User: The target is a DNA-binding protein from Xanthomonadaceae, possibly a single domain of it: MQQPAPGLDLNRKVRAAFIAQGTTLKGWCRDNDIRFSNARECLIGSRNGPKSQALRARIIKASGMRAAA
The starting binder is a nanobody: EVQLVESGGGLVRAGGSLRLSCAASLRTSTYEIYAEGWFRQDPGKEREFVAAIIWPEGDKSYPDSVKGRFTISKDNARNAVYLQMNNLKPEDTAVYYCAVVVESTHDSRLKLYWGQGTQVTVSS

Predicted starting complex, target first:
Amino acid sequence: MQQPAPGLDLNRKVRAAFIAQGTTLKGWCRDNDIRFSNARECLIGSRNGPKSQALRARIIKASGMRAAA
Amino acid sequence: EVQLVESGGGLVRAGGSLRLSCAASLRTSTYEIYAEGWFRQDPGKEREFVAAIIWPEGDKSYPDSVKGRFTISKDNARNAVYLQMNNLKPEDTAVYYCAVVVESTHDSRLKLYWGQGTQVTVSS
């Protein structure tokens, strides 16, 4: 099992996954009381502390992409 | 520009099966495909997500309403996306649209395209 590495590529894939399901990362963030800028920074990896890692995993799972096992 | 053509819809009795196909036509621009999927829409309602493949890993996603009954797949040789629908129920009656998410080389935006749809009718 591979967990996706943070970066610009992950950010694009996650955004595409939400769009493919009829929503957006921004819309998901609003519905979950998450700042969109924090979500983007977690996905890109510019924030990578323990809370950012947990948020990244939560976003990936919500997008329908493979999550870590 | 991406053009999508769905086929395989029709009338089927409850409990039956159908396989929908989606042919994608990519023209002159190079597009990178990030996701492919299916939506459906009843008259007077919003389109509902049905299935997606997220690339390049090919992870598949389905809502609970169809999980275990519907399967999305890709045939790379034919460049076609399929939706296998088993154990169909009257509530699956809808117009089904295939969809793709691509990045345009012009503005680097992710954009969702879908076709004109194919009718699926499930009778009791």
Where does it sit?

Model: Along the target helix spanning Arg12 to Gln21, and against a loop around Met65. Numbering is sequential along each chain, without an antibody scheme. All structures and outcomes here are computed rather than measured, and may be mistaken. Each trial edits the incumbent, the best binder so far.

User: How does binding shift with alanine in place of Arg109?

Model: No real shift is predicted, so arginine stays. Neither side chain at this CDR3 position contacts the target steadily.

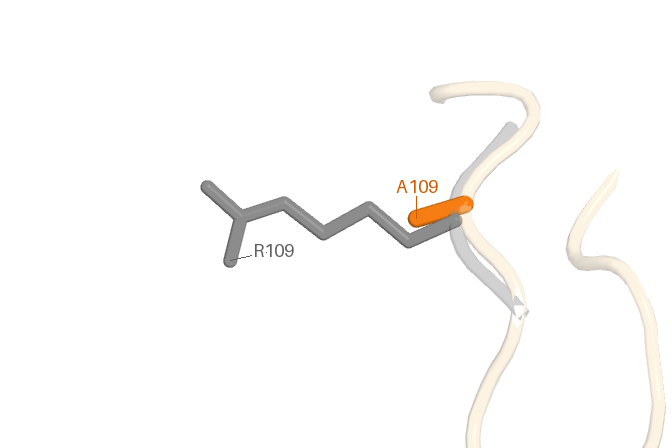
Alanine in place of Arg109, with old side chain gray and new orange; target residues, otherwise blue, are too distant to appear. Dashes in these pictures mark polar contacts in a single prediction; the text follows the consensus of the predictions, so the two can differ.

User: Does methionine in place of Tyr34 bind more tightly or more loosely?

Model: More tightly, by prediction, making it the incumbent. This CDR1 residue still lies against target Arg12, Lys13 and Ala16, though its hydrogen bond to Arg12 goes, as does binder Phe39's contact with target Ala20. Flexible methionine may fit better than a rigid ring.

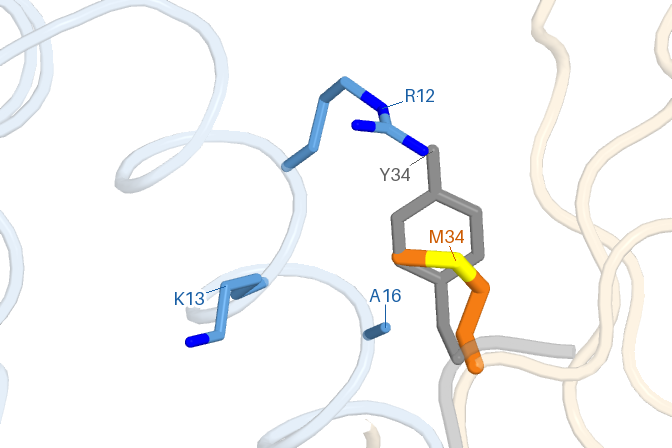
Methionine in place of Tyr34, beside target Arg12, Lys13 and Ala16.

User: Would binding suffer with threonine in place of Leu110?

Model: Yes, severely in the prediction. This CDR3 leucine covers target Arg15, Ala16 and Ile19. The variant has no reliable pose, but threonine is plausibly too short and polar for that patch.

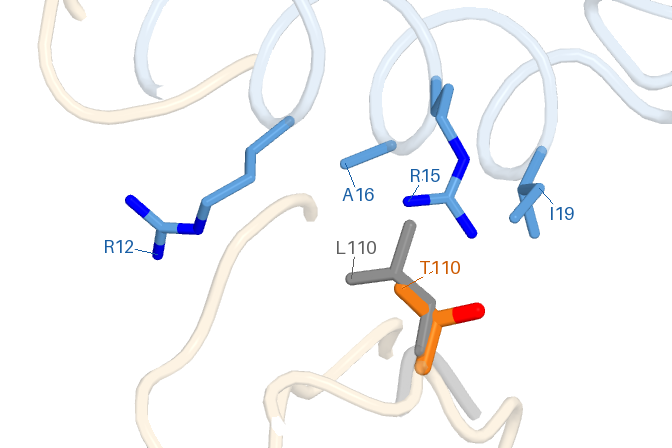
Threonine in place of Leu110, overlaid on the earlier pose near target Arg15, Ala16 and Ile19.

User: Do tryptophan in place of Asp59 and tyrosine in place of Leu110 destabilize the association?

Model: Yes, predicted stability falls. In the incumbent, CDR2's Asp59 touches target Met65 and holds Arg66 through a salt bridge and a backbone hydrogen bond. Both that loop contact and Leu110's helix contact are altered, and without a trustworthy pose neither edit can be singled out.

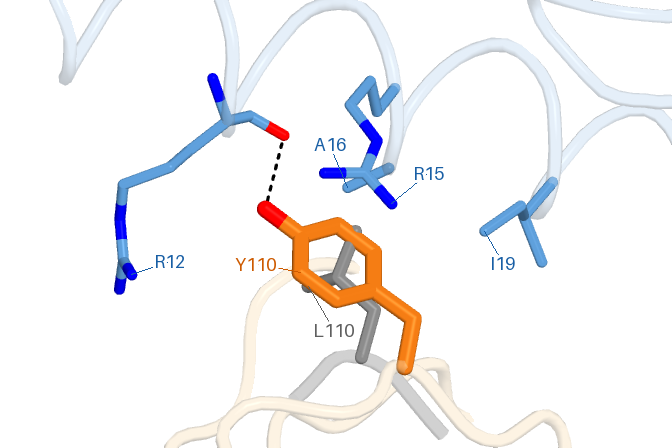
Tyrosine in place of Leu110, near target Arg15, Ala16 and Ile19.

User: What would you expect from leucine in place of Ile54 and glycine in place of Leu110?

Model: Expect much weaker binding. CDR2's Ile54 rests on target Ala17 and Gly64. The variant's placement is uncertain; deleting Leu110's side chain probably hurts, though these edits are not separated.

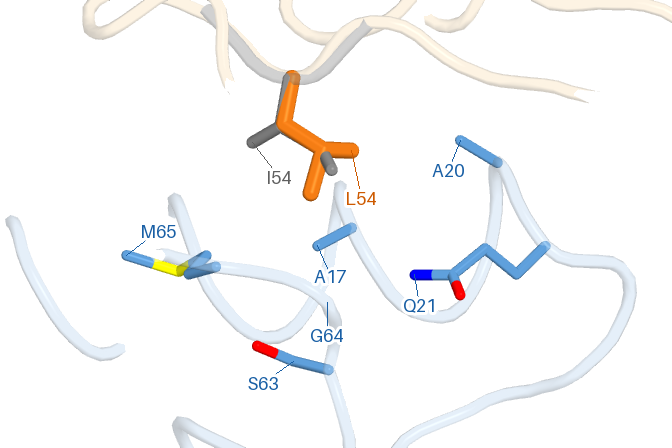
Leucine in place of Ile54, overlaid on the earlier pose near target Ala17 and Gly64.

User: Keep, cut or indifferent: aspartate in place of Ala52 with valine in place of Glu103?

Model: Cut; predicted binding worsens. CDR2's Ala52 grazes target Ala20 and Gln21, while CDR3's Glu103 forms a salt bridge with target Arg12. Burying aspartate's charge could be costly, but no dependable pose shows which edit matters.

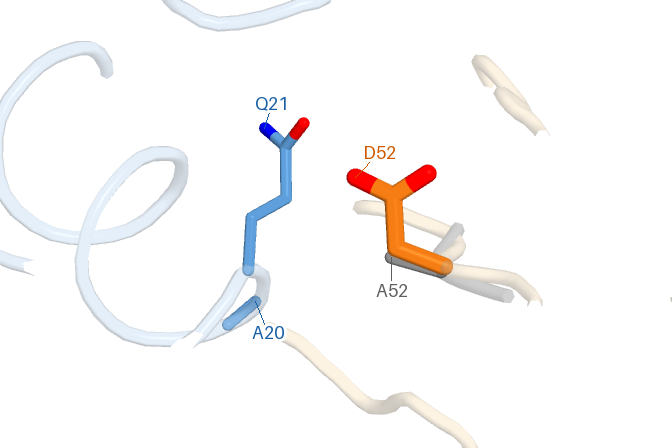
Aspartate in place of Ala52, overlaid on the earlier pose near target Ala20 and Gln21.

User: Which way does binding move with serine in place of Met34?

Model: Downward, as modelled. The pose is unresolved, but small, polar serine probably cannot span target Arg12, Lys13 and Ala16 as methionine does.

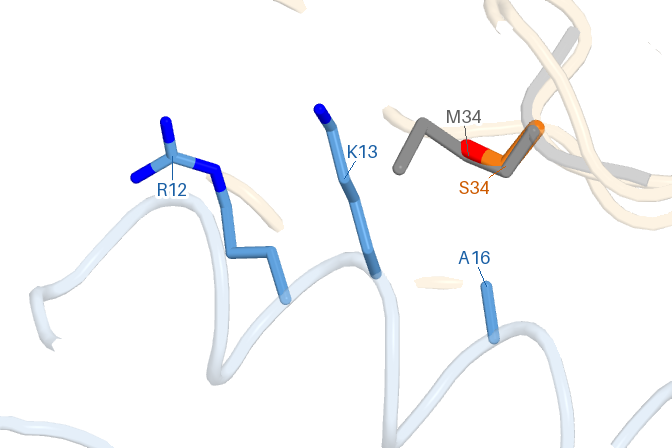
Serine in place of Met34, near target Arg12, Lys13 and Ala16.

User: Is binding tighter or looser with valine in place of Leu110 and alanine in place of Leu112?

Model: Far looser, by prediction, with no settled pose. Both CDR3 leucines contact target Ile19, so shortening them together may leave that hydrophobic side chain uncovered.

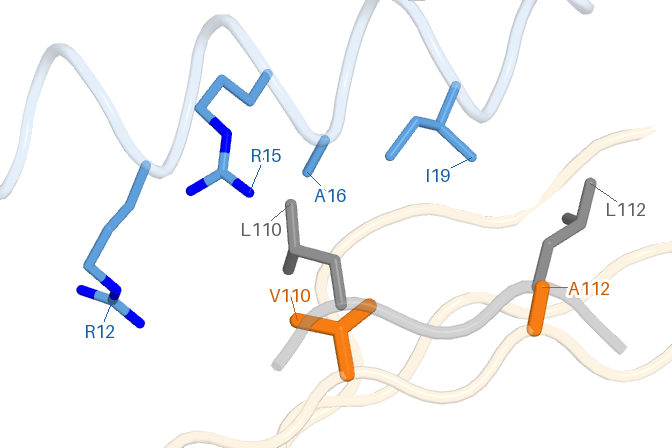
Valine and alanine in place of Leu110 and Leu112, overlaid on the earlier pose near target Ile19.

User: Would tryptophan in place of Leu112 hurt binding?

Model: Yes, the computed loss is large. Leucine fits against target Ile19, where the bulky indole may lack room, although the variant cannot be placed reliably.

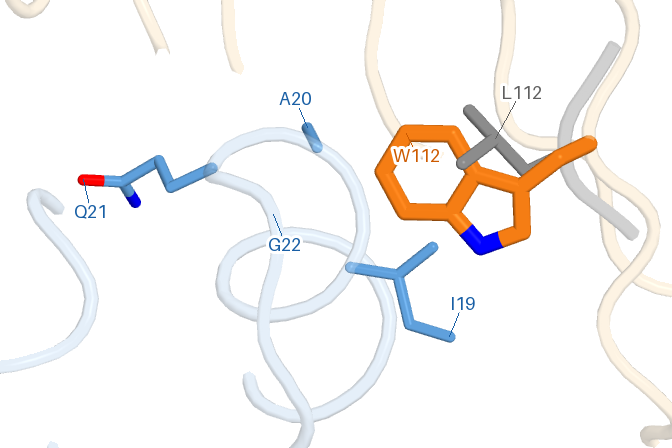
Tryptophan in place of Leu112, overlaid on the earlier pose near target Ile19 and Ala20.

User: Is the complex less stable with alanine in place of Met34 and aspartate in place of Glu57?

Model: Yes, it is predicted to be. Ala34 only brushes target Ala16, giving up Arg12 and Lys13, and CDR2's Asp57 loses glutamate's faint contacts with target Lys13 and Arg66. Binder Phe39 regains target Ala20, apparently too little to offset the shorter side chains.

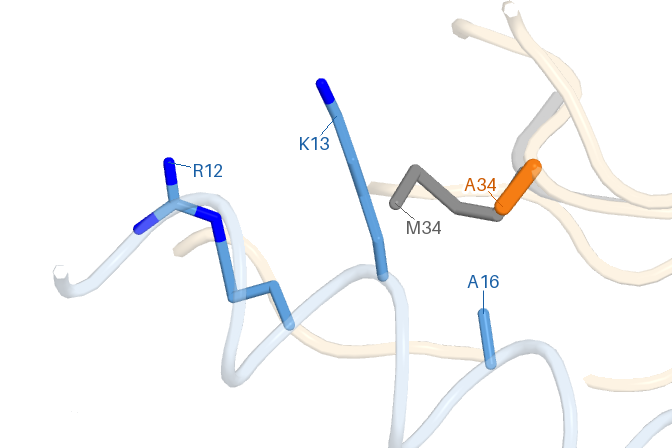
Alanine in place of Met34, near target Arg12, Lys13 and Ala16.

User: What should I expect from methionine in place of Ala35?

Model: Expect far weaker binding. This CDR1 alanine lightly touches target Ala16 and Ala20. No clear pose emerges, but a longer side chain may crowd the helix or disturb the nanobody's fold.

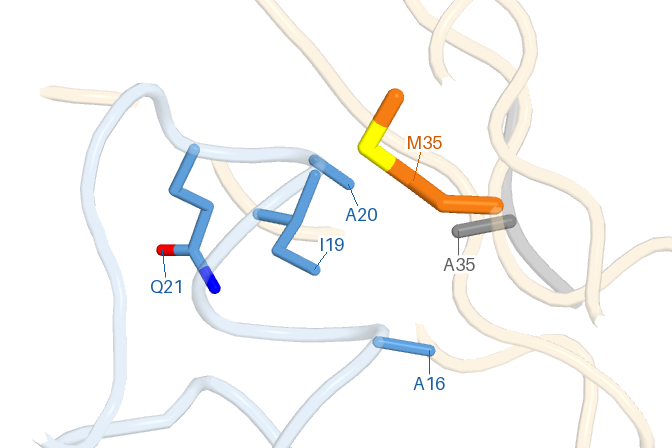
Methionine in place of Ala35, overlaid on the earlier pose near target Ala16 and Ala20.

User: What is your call on tyrosine in place of Asp59 with threonine in place of Lys60?

Model: Keep; predicted binding improves, and both join Met34 in the incumbent. Tyr59 gives up the salt bridge and hydrogen bond to target Arg66 but lies along Met65, Arg66 and Ala67. Thr60 skims target Gly64, whereas lysine had no steady contact. Broader loop coverage may explain the pair's gain.

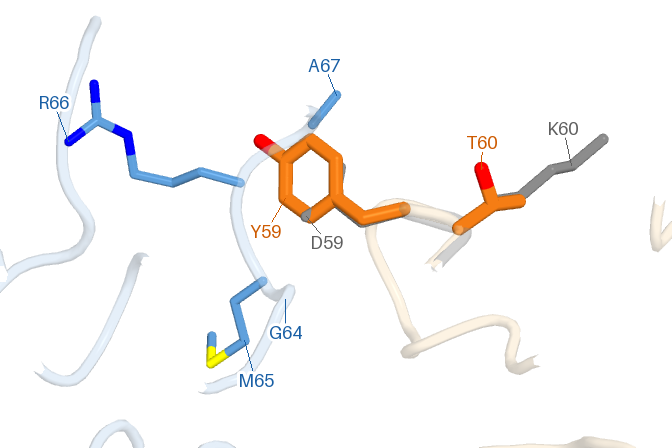
Tyrosine and threonine in place of Asp59 and Lys60, beside target Gly64 through Ala67.

User: Does binding shift with arginine in place of Ser61?

Model: It shifts upward in the prediction, giving a new incumbent. This CDR2 arginine retains serine's hydrogen bond to target Gln21, presses against Gln21 and Gly64, and hydrogen-bonds to the backbone of target Ala62. Its reach probably helps.

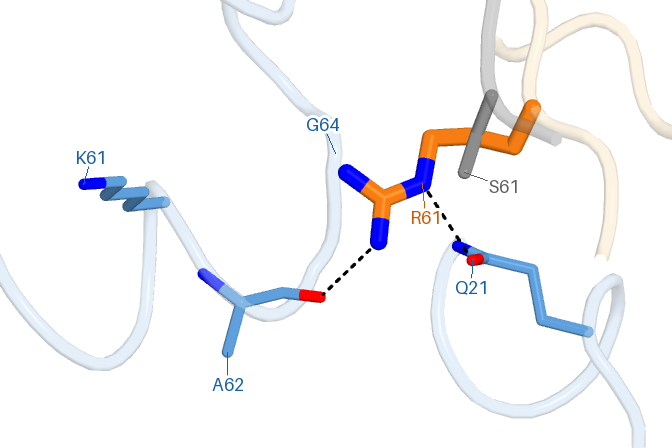
Arginine in place of Ser61, beside target Gln21, Lys61, Ala62 and Gly64.

User: Does leucine in place of Glu103 tighten or loosen binding?

Model: It tightens modelled binding and is carried forward. The salt bridge to target Arg12 disappears, but packing against that residue remains. Leucine may suit the arginine's hydrocarbon stem while costing less to remove from water.

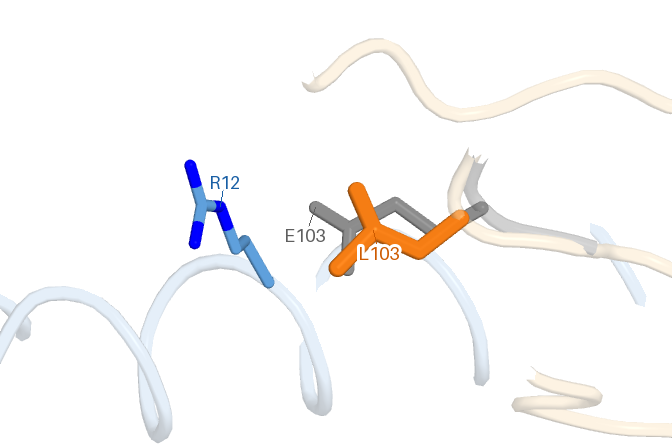
Leucine in place of Glu103, beside target Arg12.

User: Would binding suffer with tryptophan in place of Glu36, threonine in place of Ile54, tyrosine in place of Trp55 and glutamate in place of Pro56?

Model: No, it is predicted to improve, and all four enter the incumbent. CDR1's Trp36 gains a light touch on target Ala20. In CDR2, Thr54 trades target Ala17 and Gly64 for Met65, position 55 still lacks steady contact, and Glu56 replaces proline's packing on target Lys13 with a salt bridge. Binder Glu57 also settles against target Lys13 and Met65. Charge pairing may help, but no edit is isolated.

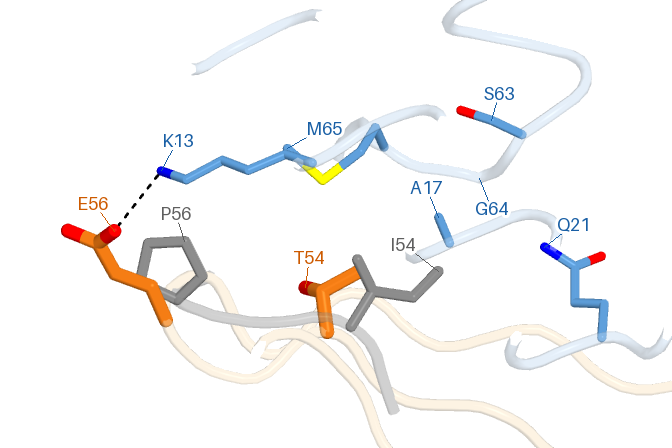
Threonine and glutamate in place of Ile54 and Pro56, near target Lys13, Ala17 and Met65.

User: Does alanine in place of Arg61 make the association less stable?

Model: Yes, computed stability drops. Alanine still touches target Gln21 but loses Gly64 and the hydrogen bonds arginine now makes to the backbone of target Lys61 and Ala62, supporting the value of a long donor.

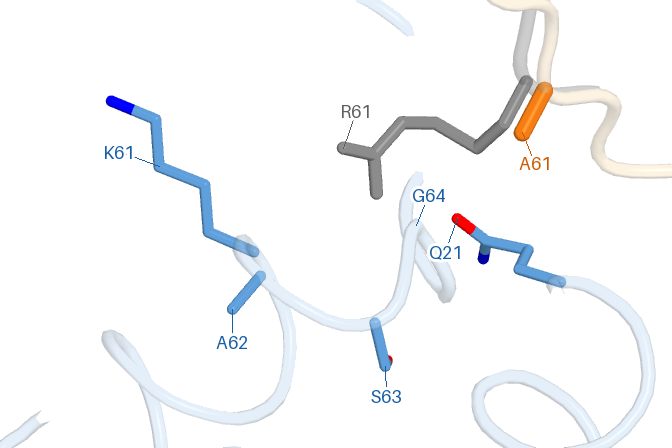
Alanine in place of Arg61, near target Gln21, Lys61, Ala62 and Gly64.

User: What do you expect with leucine in place of Ala35?

Model: Expect much weaker binding. The pose is uncertain, but as with methionine, the space by target Ala16 and Ala20 seems too tight.

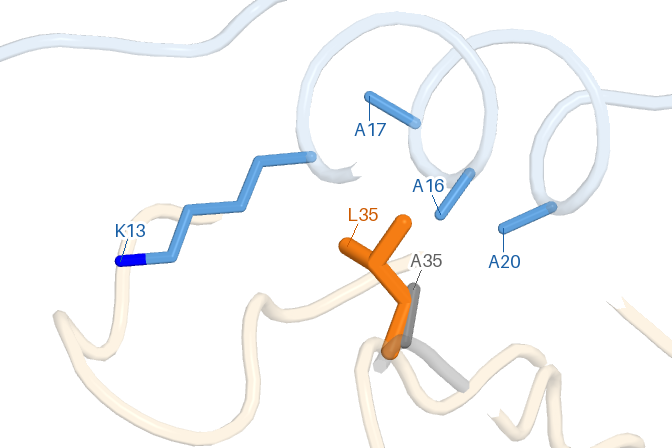
Leucine in place of Ala35, overlaid against target Ala16 and Ala20.

User: Keep, cut or indifferent: phenylalanine in place of Leu110?

Model: Indifferent; predicted binding is flat, so leucine stays. The ring retains target Arg15, Ala16 and Ile19 and adds Arg12, suggesting either large hydrophobic side chain covers the patch adequately.

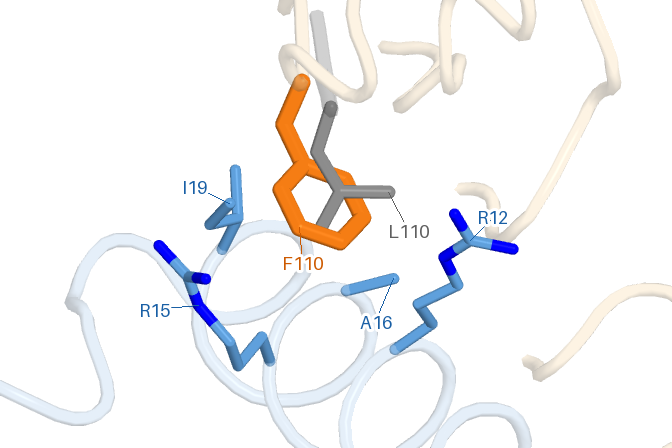
Phenylalanine in place of Leu110, beside target Arg12, Arg15, Ala16 and Ile19.

User: How does binding respond to alanine in place of Thr54?

Model: It holds about level in the prediction, so threonine stays. Both touch target Met65, suggesting the hydroxyl contributes little.

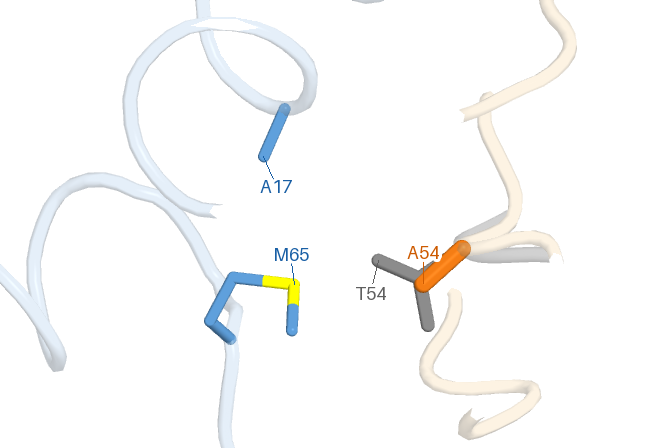
Alanine in place of Thr54, near target Ala17 and Met65.

User: Which design is best overall?

Model: The incumbent with Met34, Trp36, Thr54, Tyr55, Glu56, Tyr59, Thr60, Arg61 and Leu103, predicted to bind far better than the start: EVQLVESGGGLVRAGGSLRLSCAASLRTSTYEIMAWGWFRQDPGKEREFVAAITYEEGYTRYPDSVKGRFTISKDNARNAVYLQMNNLKPEDTAVYYCAVVVLSTHDSRLKLYWGQGTQVTVSS

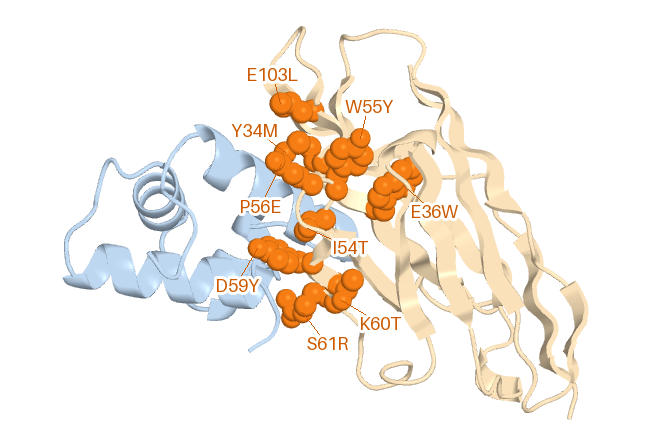
The final complex, with target pale blue, binder pale orange and side chains changed from the start as orange spheres.

User: What does this target want from a binder?

Model: The predictions favor hydrophobic cover for target Ala16, Ile19 and Ala20, supplied by binder Val101, leucine or phenylalanine at 110, and Leu112, with framework Phe39 and Phe49 around target Gln21. Beside target Arg12, they prefer nonpolar Met34 and Leu103 to the original polar partners.

Around that core, they favor binder Arg61 reaching the target backbone. Tyr59 along the target loop and Glu56 paired with target Lys13 also look useful, though each arrives with other edits. They disfavor bulk at binder position 35, tryptophan at 112, small or polar side chains at 34 and 110, and possibly a charge at 52.